# Design review: an antibody Fv against a head decoration protein

The target is a head decoration protein from Hyphomicrobiales, possibly a single domain of it: MTAADTPTAAIARLEGALARRGETVTIRRYTAATGTPRPKTDVAGIKAHVRAVRADELVGSITQNDSKVIMSPTGISALLPLRKGDKVLVADAEKNVEFASHIRVQDVLVRIELTVTG

The starting Fv, VH and VL: VH: EVQLQQSGAEVVRSGASVKLSCTASGFDIDFFFMHWVKQRPEKGLEWIGWIFDPDDTSYVPKFQGKATMTADTSSNTAYLQLSSLTSEDTAVYYCNARGFDYGGREDYWGQGTLVTVSA VL: DIVMTQSQKFMSTSVGDRVSITCKASQNVGSNVAWYQQKPGQSPKLMIYSASNRFTGVPDRFTGSGSGTDFTLTISNMQSEDLADYFCQQLHSDYYTFGAGTKLELK

In silico complex, binder last:
């Protein structure tokens, strides 16, 4: 395994790119089905790369009007693993997580890719 | 939608330099390893190296000094400069984008650029 | 440098055949081998990574196997669109190297 392929290198490269080009998002999990207001946990200030779903990523009801949200696992450990039913606030608009991919290198989580609708 | 578009074919004289470009659309090159691969007309493939950002590169030793990889994130373009050209440099050069994890999730290739070195 | 040897440059085959293309590494590369398909005038296309994993969209008839030094790409029920050059690549060392290729031709 070269230095380019280590979990530490993968996280550092992702975080560098997110620092340069990422948007700030909030990860939200509602903790009960009801309430006024519904109880929730937010993790704010997360840098993420937000882009449209590509044609080669279309599955089920996902369209190219939906988004991919790509982030480092750093700073969101309280909510890991992310899952369908979680929310992402992008420019203050609440989006629904439909798919959550947890990418590992040498069994270390290095990247999370969410497919979001809404 | 996703595309790596490489610059057009080049005919250049021996001893000169050439700079090839590879422009991405549909994704941001900041999030990819940008690889360069040489293919001679009757031969297989030779890996030249990769660039991740301006300061993070790896080159095969035989290409150090011959090849210089750079990237411009504002234009979403990777570059390969070849110097002191000889007939051995006549080849098709491909750019290839690979995601962070090297798994089979993201692998995009440009169409290739033919470089022909004349005497 | 790690040399990847594809001992057969050409292989004759027919539609429906089972075809096996071999690749031998000059030293142990674990499972760090990829296979590429290349048709005339086109760029390479990733088929198999990590010795045995099919890339997205690659048909089930393509199977990668092997570890260490001996690797095989097998095409079951060969189709006319599978006629191409096939290259192995090791990604074990800091300097990736390719085999010289095996061209599938119709009998």
């Amino acid at each position: 395994m070269t230095a380019a392929d280590t979990p530490t290198a993968a996280i550092a490269r992702l975080e560098g790119a997110l620092a340069r080009r990422g948007e700030t998002v909030t990860i939200r999990r509602y903790t009960a089905a009801t309430g006024t207001p519904r109880p929730k946990t937010d993790v704010a200030g997360i840098k993420a790369h937000v882009r449209a779903v590509r044609a080669d990523e279309l599955v089920g009801s996902i369209t190219q009007n939906d988004s991919k949200v790509i982030m480092s696992p750093t700073g969101i450990s309280a909510l890991l693993p992310l899952r369908k039913g979680d929310k992402v606030l992008v420019a203050d608009a609440e989006k629904n997580v439909e798919f959550a991919s947890h990418i590992r290198v040498q069994d270390v989580l290095v990247r999370i890719e969410l497919t979001v609708t809404g | 939608e996703v595309q790596l578009q490489q610059s057009g074919a080049e005919v250049v004289r021996s001893g000169a330099s050439v700079k090839l470009s590879c422009t991405a659309s549909g994704f941001d090159i900041d999030f990819f390893f940008m690889h360069w691969v040489k293919q001679r007309p009757e031969k297989g493939l030779e890996w030249i190296g990769w660039i991740f950002d301006p300061d993070d590169t790896s080159y095969v030793p035989k290409f150090q000094g011959k090849a210089t990889m750079t990237a411009d994130t504002s234009s979403n373009t990777a570059y390969l400069q070849l110097s002191s050209l000889t007939s051995e440099d006549t080849a098709v050069y491909y750019c290839n984008a690979r995601g962070f994890d090297y798994g089979g999730r993201e692998d995009y290739w440009g169409q290739g650029t033919l470089v022909t070195v004349s005497a | 440098d790690i040399v990847m040897t594809q001992s057969q440059k050409f292989m004759s085959t027919s539609v429906g055949d089972r075809v096996s293309i071999t690749c031998k590494a000059s030293q142990n590369v674990g499972s760090n081998v990829a296979w590429y398909q290349q048709k005339p005038g086109q760029s390479p296309k990733l088929m198999i990574y990590s010795a045995s994993n099919r890339f997205t969209g690659v048909p089930d008839r393509f199977t990668g196997s092997g570890s260490g030094t001996d690797f095989t790409l097998t095409i079951s029920n060969m189709q006319s669109e599978d006629l191409a050059d096939y290259f192995c690549q090791q990604l074990h060392s800091d300097y990736y190297t390719f085999g010289a290729g095996t061209k599938l031709e119709l009998k």

The site centers on an arginine-rich target helix, where Arg13, Arg20 and Arg21 surround the nonpolar Leu14, Ala17 and Leu18. CDR-H1 and CDR-H2 lie against this helix. CDR-H3 reaches from the target's Asp5 to its Arg54, Arg111 and Glu113, while VL touches the N-terminus. Numbering is sequential along each chain.

All structures and outcomes here are computed, with no measured affinities behind them. Each step makes one swap in the parent, the best design up to that point.

## 1. VH Asp28

The variant with glycine in place of VH Asp28 is predicted to bind on par with the parent. The aspartate in CDR-H1 forms a salt bridge with target Arg21, whereas glycine makes no lasting contact. The bridge therefore seems dispensable, perhaps because VH Asp30 and Phe31 also engage that arginine. Asp28 stays.

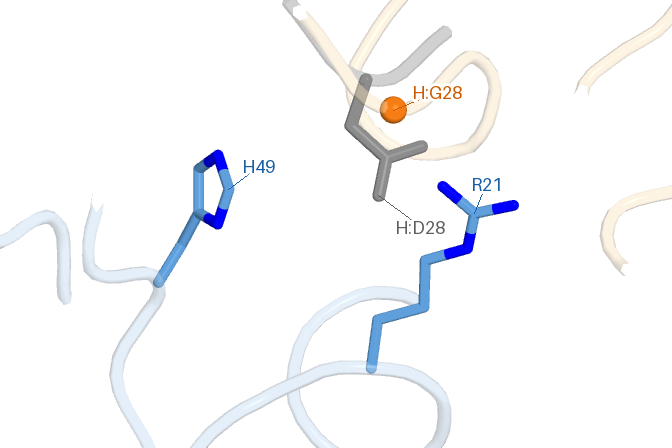
Glycine in place of VH Asp28 near target Arg21 and His49, with the old side chain in gray, the new residue in orange and target residues in blue. The close-ups each come from a single predicted structure, whose polar contacts are dashed; a bond that most other predictions lack is treated as absent in the text.

## 2. VL Asn32

There is reason to expect that arginine in place of VL Asn32 strengthens binding. The asparagine in CDR-L1 has no stable hold on the target, but the longer, positive arginine forms a salt bridge with target Asp5. That pairing probably outweighs the loss of a contact between VH Phe100 and target Arg111. Arg32 is carried forward.

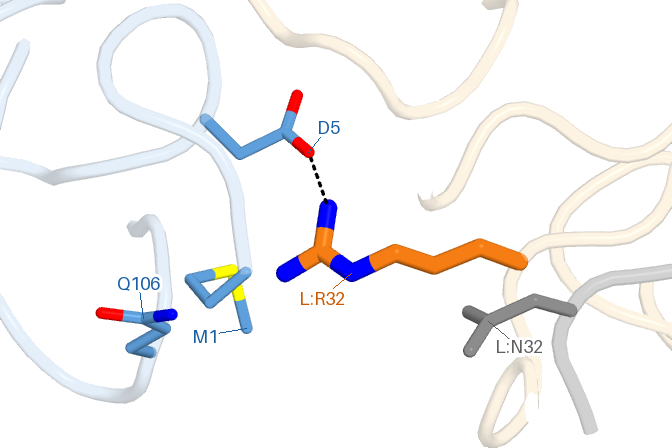
Arginine in place of VL Asn32, with target Met1, Asp5 and Gln106.

## 3. VH Tyr102

With phenylalanine in place of VH Tyr102, the modelled complex seems more tightly bound. The tyrosine in CDR-H3 hydrogen-bonds to the backbone of target Ala4 and rests against Ala4, Asp5, Ala10 and Val105. Phenylalanine keeps only the packing with Ala4 and Asp5, while neighboring VH Asp101 gains a salt bridge to target Arg111. The hydroxyl appears unnecessary on this largely nonpolar patch, and removing it may let the loop settle differently. Phe102 joins the parent.

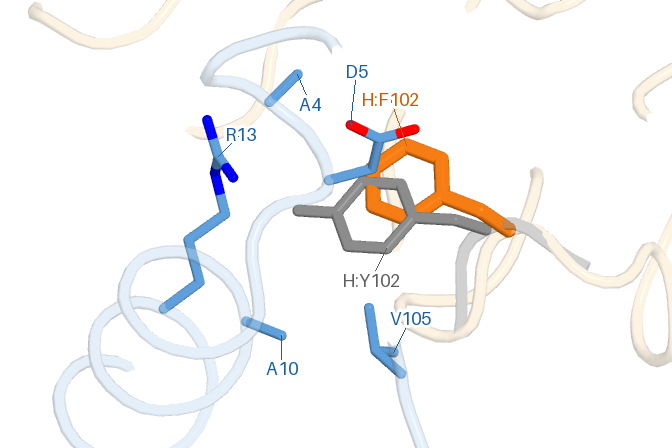
Phenylalanine in place of VH Tyr102, with target Ala4, Asp5, Ala10, Arg13 and Val105.

## 4. VH Tyr108

For the variant with arginine in place of VH Tyr108, predicted binding is weaker than the parent's. This CDR-H3 tyrosine hydrogen-bonds to target Arg54 and Asp56. Arginine makes a salt bridge with that aspartate but also brings positive charge close to Arg54, and the repulsion plausibly costs more than the bridge returns. Tyr108 stays.

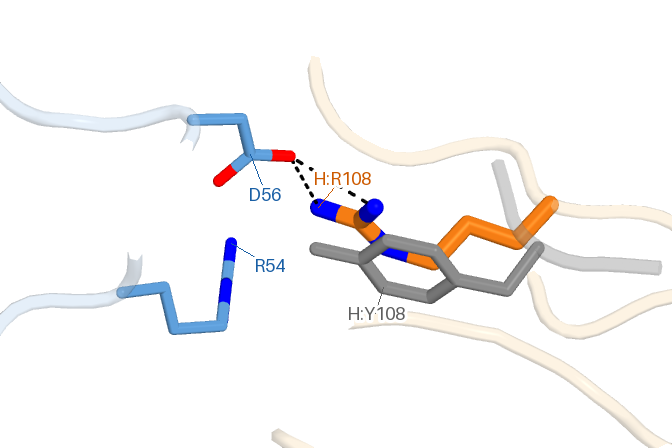
Arginine in place of VH Tyr108, with target Arg54 and Asp56.

## 5. VH Phe100

Tyrosine in place of VH Phe100 is expected to weaken binding. The phenylalanine in CDR-H3 lies against target Arg13 and Leu14, whereas tyrosine finds no consistent contact. VH Val2 also loses touch with target Arg54. A likely explanation is that this nonpolar part of the helix accommodates a hydroxyl poorly. The swap is dropped.

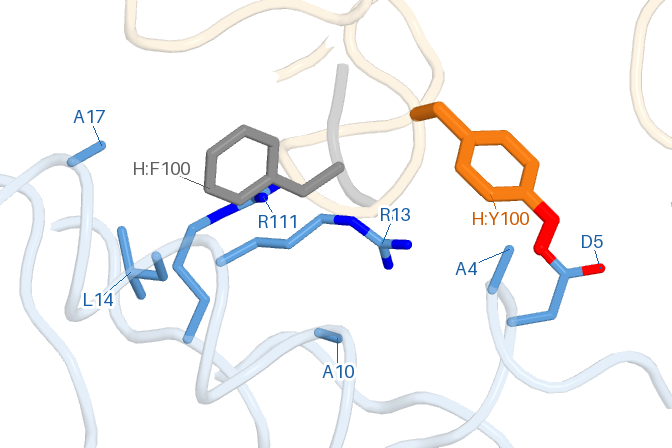
Tyrosine in place of VH Phe100, with target Ala10, Arg13, Leu14 and Arg111 among the surrounding residues.

## 6. VL His92

With tyrosine in place of VL His92, the predicted complex seems just as tightly bound. The histidine in CDR-L3 only grazes target Met1 and Thr2. Tyrosine forms a hydrogen bond with Met1 through the two backbones, while VH Phe100 loses its contact with target Arg13. These changes may cancel, or a bond to the chain's very end may be worth little. His92 stays.

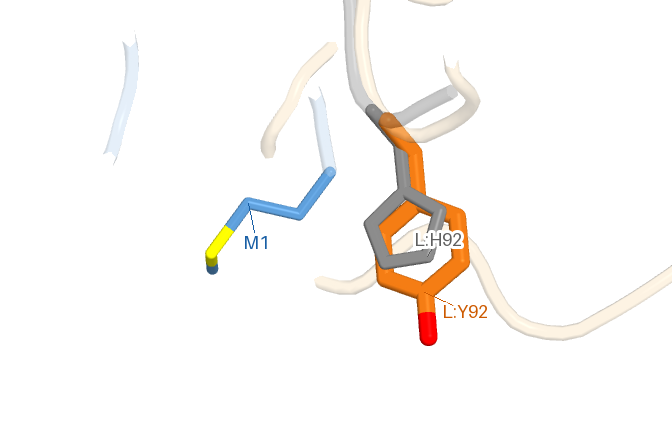
Tyrosine in place of VL His92, with target Met1.

## 7. VH Asp107

The variant with asparagine in place of VH Asp107 has stronger predicted binding than the parent. Neither side chain at this CDR-H3 position holds onto the target. Elsewhere, VH Glu106 no longer sits close to the like-charged target Glu57, and VH Asp28 gains packing against target Arg21. The contact of VH Val2 with target Arg54 and the bridge from VH Asp101 to target Arg111 both disappear. Removing a negative charge may reposition the loop, but the contacts give no clear explanation. Asn107 is carried forward.

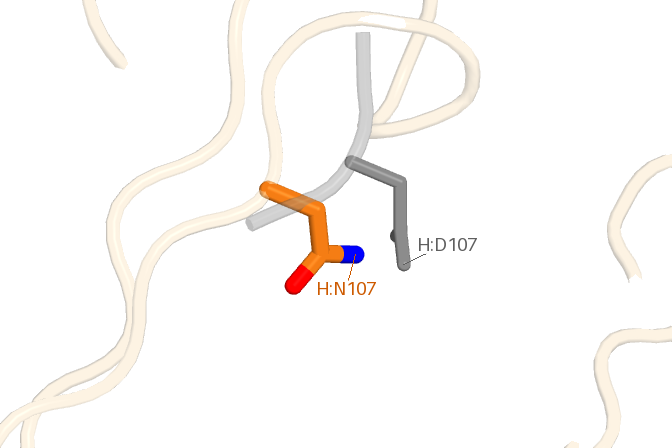
Asparagine in place of VH Asp107, with no target residue near enough to show.

## 8. VH Arg105

There is reason to expect that tyrosine in place of VH Arg105 makes binding much weaker. The arginine in CDR-H3 pairs with target Glu113, despite lying near the positive target Arg111. Tyrosine makes no sustained contact, the Fv shifts on the target, and VH Glu106 loses its packing against target Arg54. The bridge to Glu113 probably helps fix the Fv's orientation. Arg105 stays.

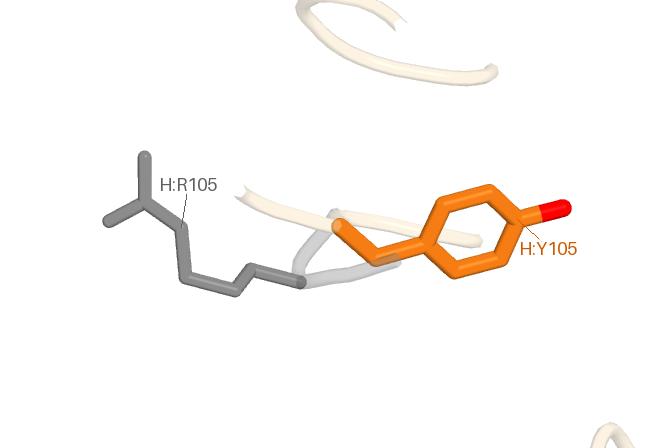
Tyrosine in place of VH Arg105, with the parent overlaid on the new pose and no target residue within range.

## 9. VL Leu91

With serine in place of VL Leu91, the modelled complex seems more loosely bound. Neither residue at this CDR-L3 position makes a lasting target contact, and VH Phe102 even gains one with target Ala4. The contacts do not account for the decline, though leucine's nonpolar bulk may support the nearby loops. Leu91 stays.

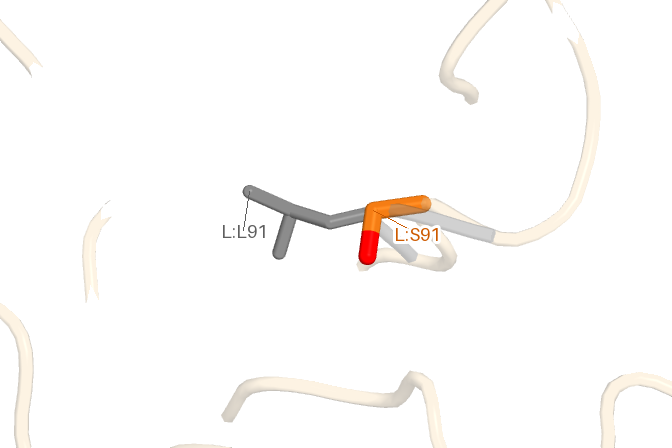
Serine in place of VL Leu91, with no target residue close enough to draw.

## 10. VH Phe33

For the variant with leucine in place of VH Phe33, computed binding is stronger than the parent's. Both side chains reach from CDR-H1 to target Arg13, so the differences lie around them. VH Phe31, Phe100 and Phe102 gain contacts with target Leu14, Ala10 and Ala4, respectively. Meanwhile VH Asp28, Phe100 and Glu106 lose packing against target Arg21, Arg111 and Arg54. The smaller leucine may let the neighboring rings sit closer to the helix. Leu33 joins the parent.

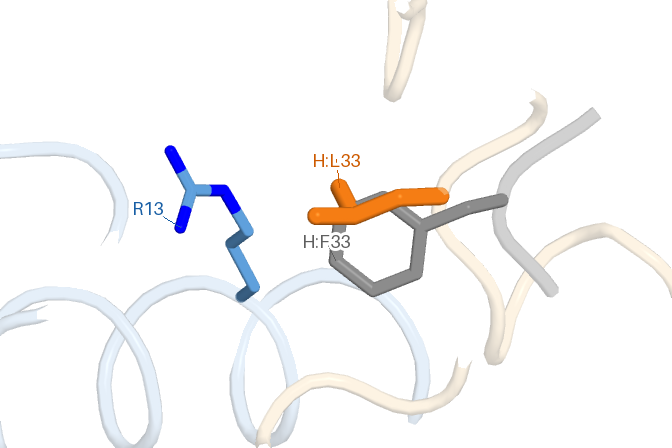
Leucine in place of VH Phe33, with target Arg13.

## 11. VH Asp56

Tyrosine in place of VH Asp56 is expected to weaken binding greatly. The aspartate in CDR-H2 forms a salt bridge with target Arg13. Tyrosine instead leans on target Met1 and hydrogen-bonds to its backbone, and VH Trp50 trades target Ala4 for Met1 and Ala3. VH Asp30 gains a bridge to target Arg21, but VH Phe31 and Phe100 lose their contacts with target Leu14 and Ala10. Arg13, surrounded by nonpolar binder side chains, probably depends on a negative partner. The swap is dropped.

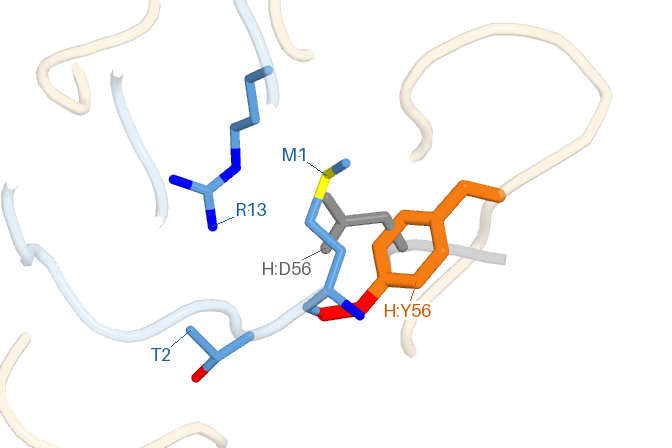
Tyrosine in place of VH Asp56, with target Met1, Thr2 and Arg13.

## 12. VH Phe100

With leucine in place of VH Phe100, the predicted complex seems more tightly bound. Phenylalanine touches target Ala10, Arg13 and Leu14 in this parent. Leucine gives up Ala10 and keeps the others, while VH Trp50 gains contact with Arg13. A smaller side chain that remains nonpolar may let the surrounding residues close in on the helix. Leu100 is carried forward.

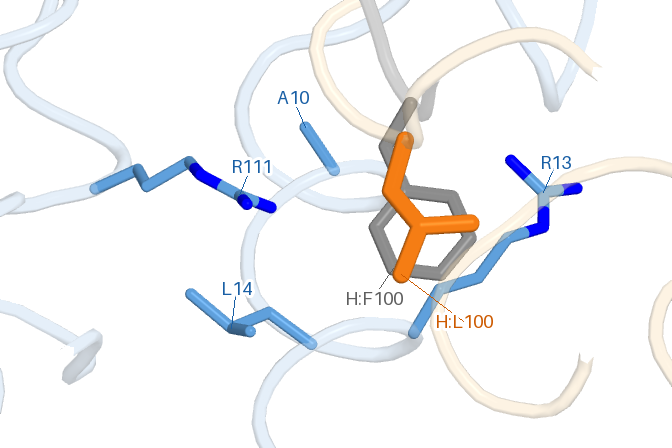
Leucine in place of VH Phe100, with target Ala10, Arg13, Leu14 and Arg111.

## 13. VH Tyr108

The variant with methionine in place of VH Tyr108 is predicted to match the parent in binding. The tyrosine's hydrogen bond to target Arg54 is lost, and methionine adds no firm contact. That bond thus seems to matter little, which suggests that arginine's cost in step 4 comes from its charge. Tyr108 stays.

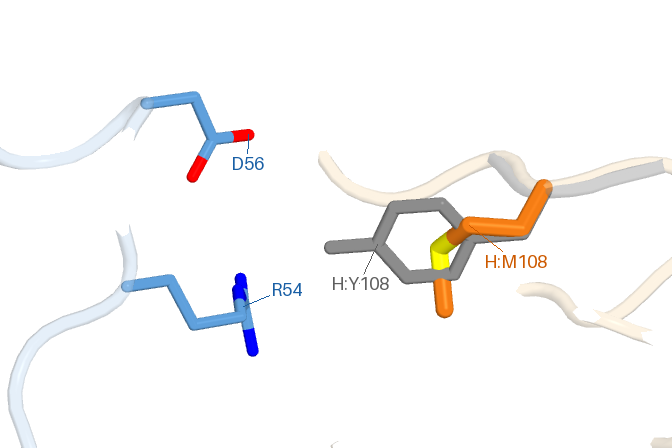
Methionine in place of VH Tyr108, with target Arg54 and Asp56.

## 14. VH Asp30

There is reason to expect that asparagine in place of VH Asp30 leaves binding about the same. The aspartate in CDR-H1 bridges to target Arg20 and rests against Arg21. Asparagine hydrogen-bonds to Arg20 and to the backbone of target Ala17, and touches Ala17 and Arg21. VH Asp28 and Phe52 gain packing with target Arg21 and Arg20, respectively, while VH Phe31 and Leu100 lose target Leu14. Neutral hydrogen bonds appear able to stand in for the charge here. Asp30 stays.

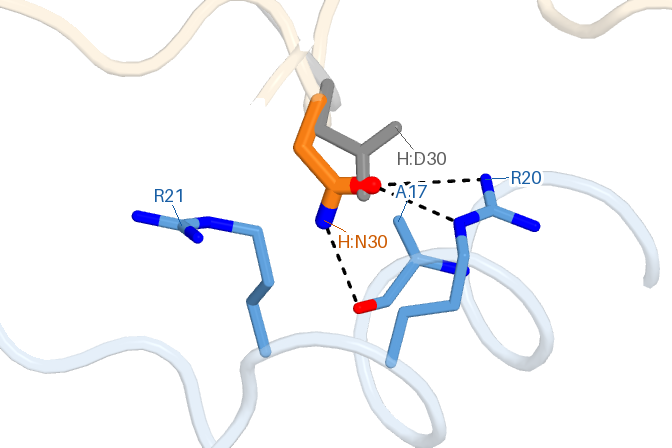
Asparagine in place of VH Asp30, with target Ala17, Arg20 and Arg21.

## 15. VH Leu100

With histidine in place of VH Leu100, the modelled complex seems far more loosely bound. Histidine keeps leucine's contacts with target Arg13 and Leu14, adds Ala10 and Arg111, and hydrogen-bonds to Arg111 and the Ala10 backbone. VH Asp101 trades packing against target Ile103 for a bridge to Arg111, and VH Trp50 loses Arg13. As with tyrosine in step 5, burying a polar group here is the likely cost, one the added contacts do not seem to repay. Leu100 stays.

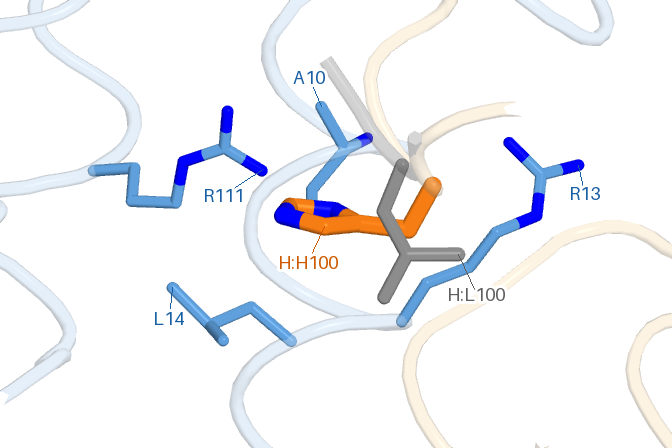
Histidine in place of VH Leu100, with target Ala10, Arg13, Leu14 and Arg111.

## 16. VL Leu91

For the variant with phenylalanine in place of VL Leu91, predicted binding is level with the parent's. Both side chains merely brush target Asp5. Together with the serine result in step 9, this suggests that the position needs nonpolar bulk but no particular shape. Leu91 stays.

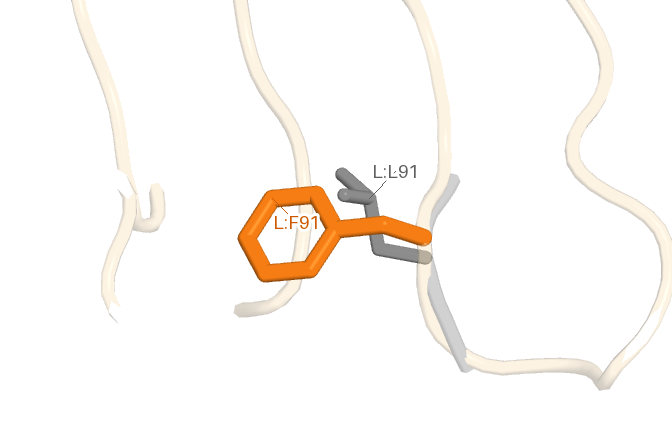
Phenylalanine in place of VL Leu91, with no target residue near enough to appear.

## The resulting design

The best design is the one from step 12, carrying VH Leu33, Leu100, Phe102 and Asn107 with VL Arg32. It is predicted to bind far more strongly than the starting Fv, and its interface is modelled with confidence.

Its sequence: VH: EVQLQQSGAEVVRSGASVKLSCTASGFDIDFFLMHWVKQRPEKGLEWIGWIFDPDDTSYVPKFQGKATMTADTSSNTAYLQLSSLTSEDTAVYYCNARGLDFGGRENYWGQGTLVTVSA VL: DIVMTQSQKFMSTSVGDRVSITCKASQNVGSRVAWYQQKPGQSPKLMIYSASNRFTGVPDRFTGSGSGTDFTLTISNMQSEDLADYFCQQLHSDYYTFGAGTKLELK

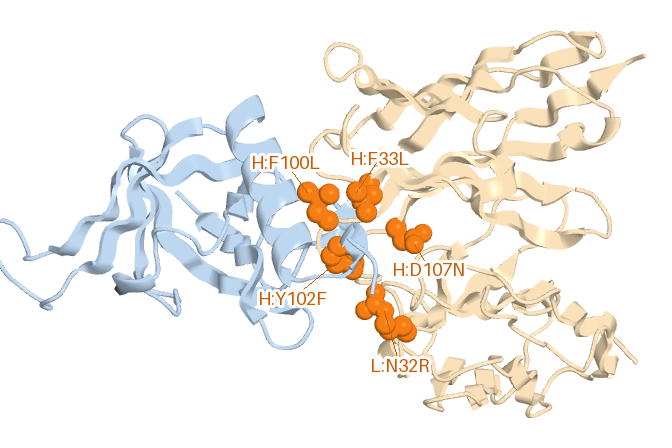
The whole final complex, with the target in pale blue, the Fv in pale orange and the side chains that differ from the start as orange spheres.

## What this target wants

The predictions favor a nonpolar core against the target helix. Leucine is preferred to phenylalanine at VH 33 and VH 100, beside target Arg13, and phenylalanine is preferred to tyrosine at VH 102, over target Ala4, Asp5, Ala10 and Val105. VH Phe31, Trp50 and Phe52 complete this surface, though their individual roles are untested.

Around the core, they favor specific charge pairs: VH Asp56 with target Arg13, VH Arg105 with target Glu113, and VL Arg32 with target Asp5. The bridges from VH Asp28 and Asp30 each appear replaceable, as does the hydrogen bond from VH Tyr108. Away from direct contact, they favor neutral asparagine at VH 107 and a bulky nonpolar residue at VL 91.

They argue against polar rings at VH 100, positive charge at VH 108 beside target Arg54, and giving up the charged side chain at VH 56 or VH 105. Extra hydrogen bonds alone are a poor guide to predicted binding on this target.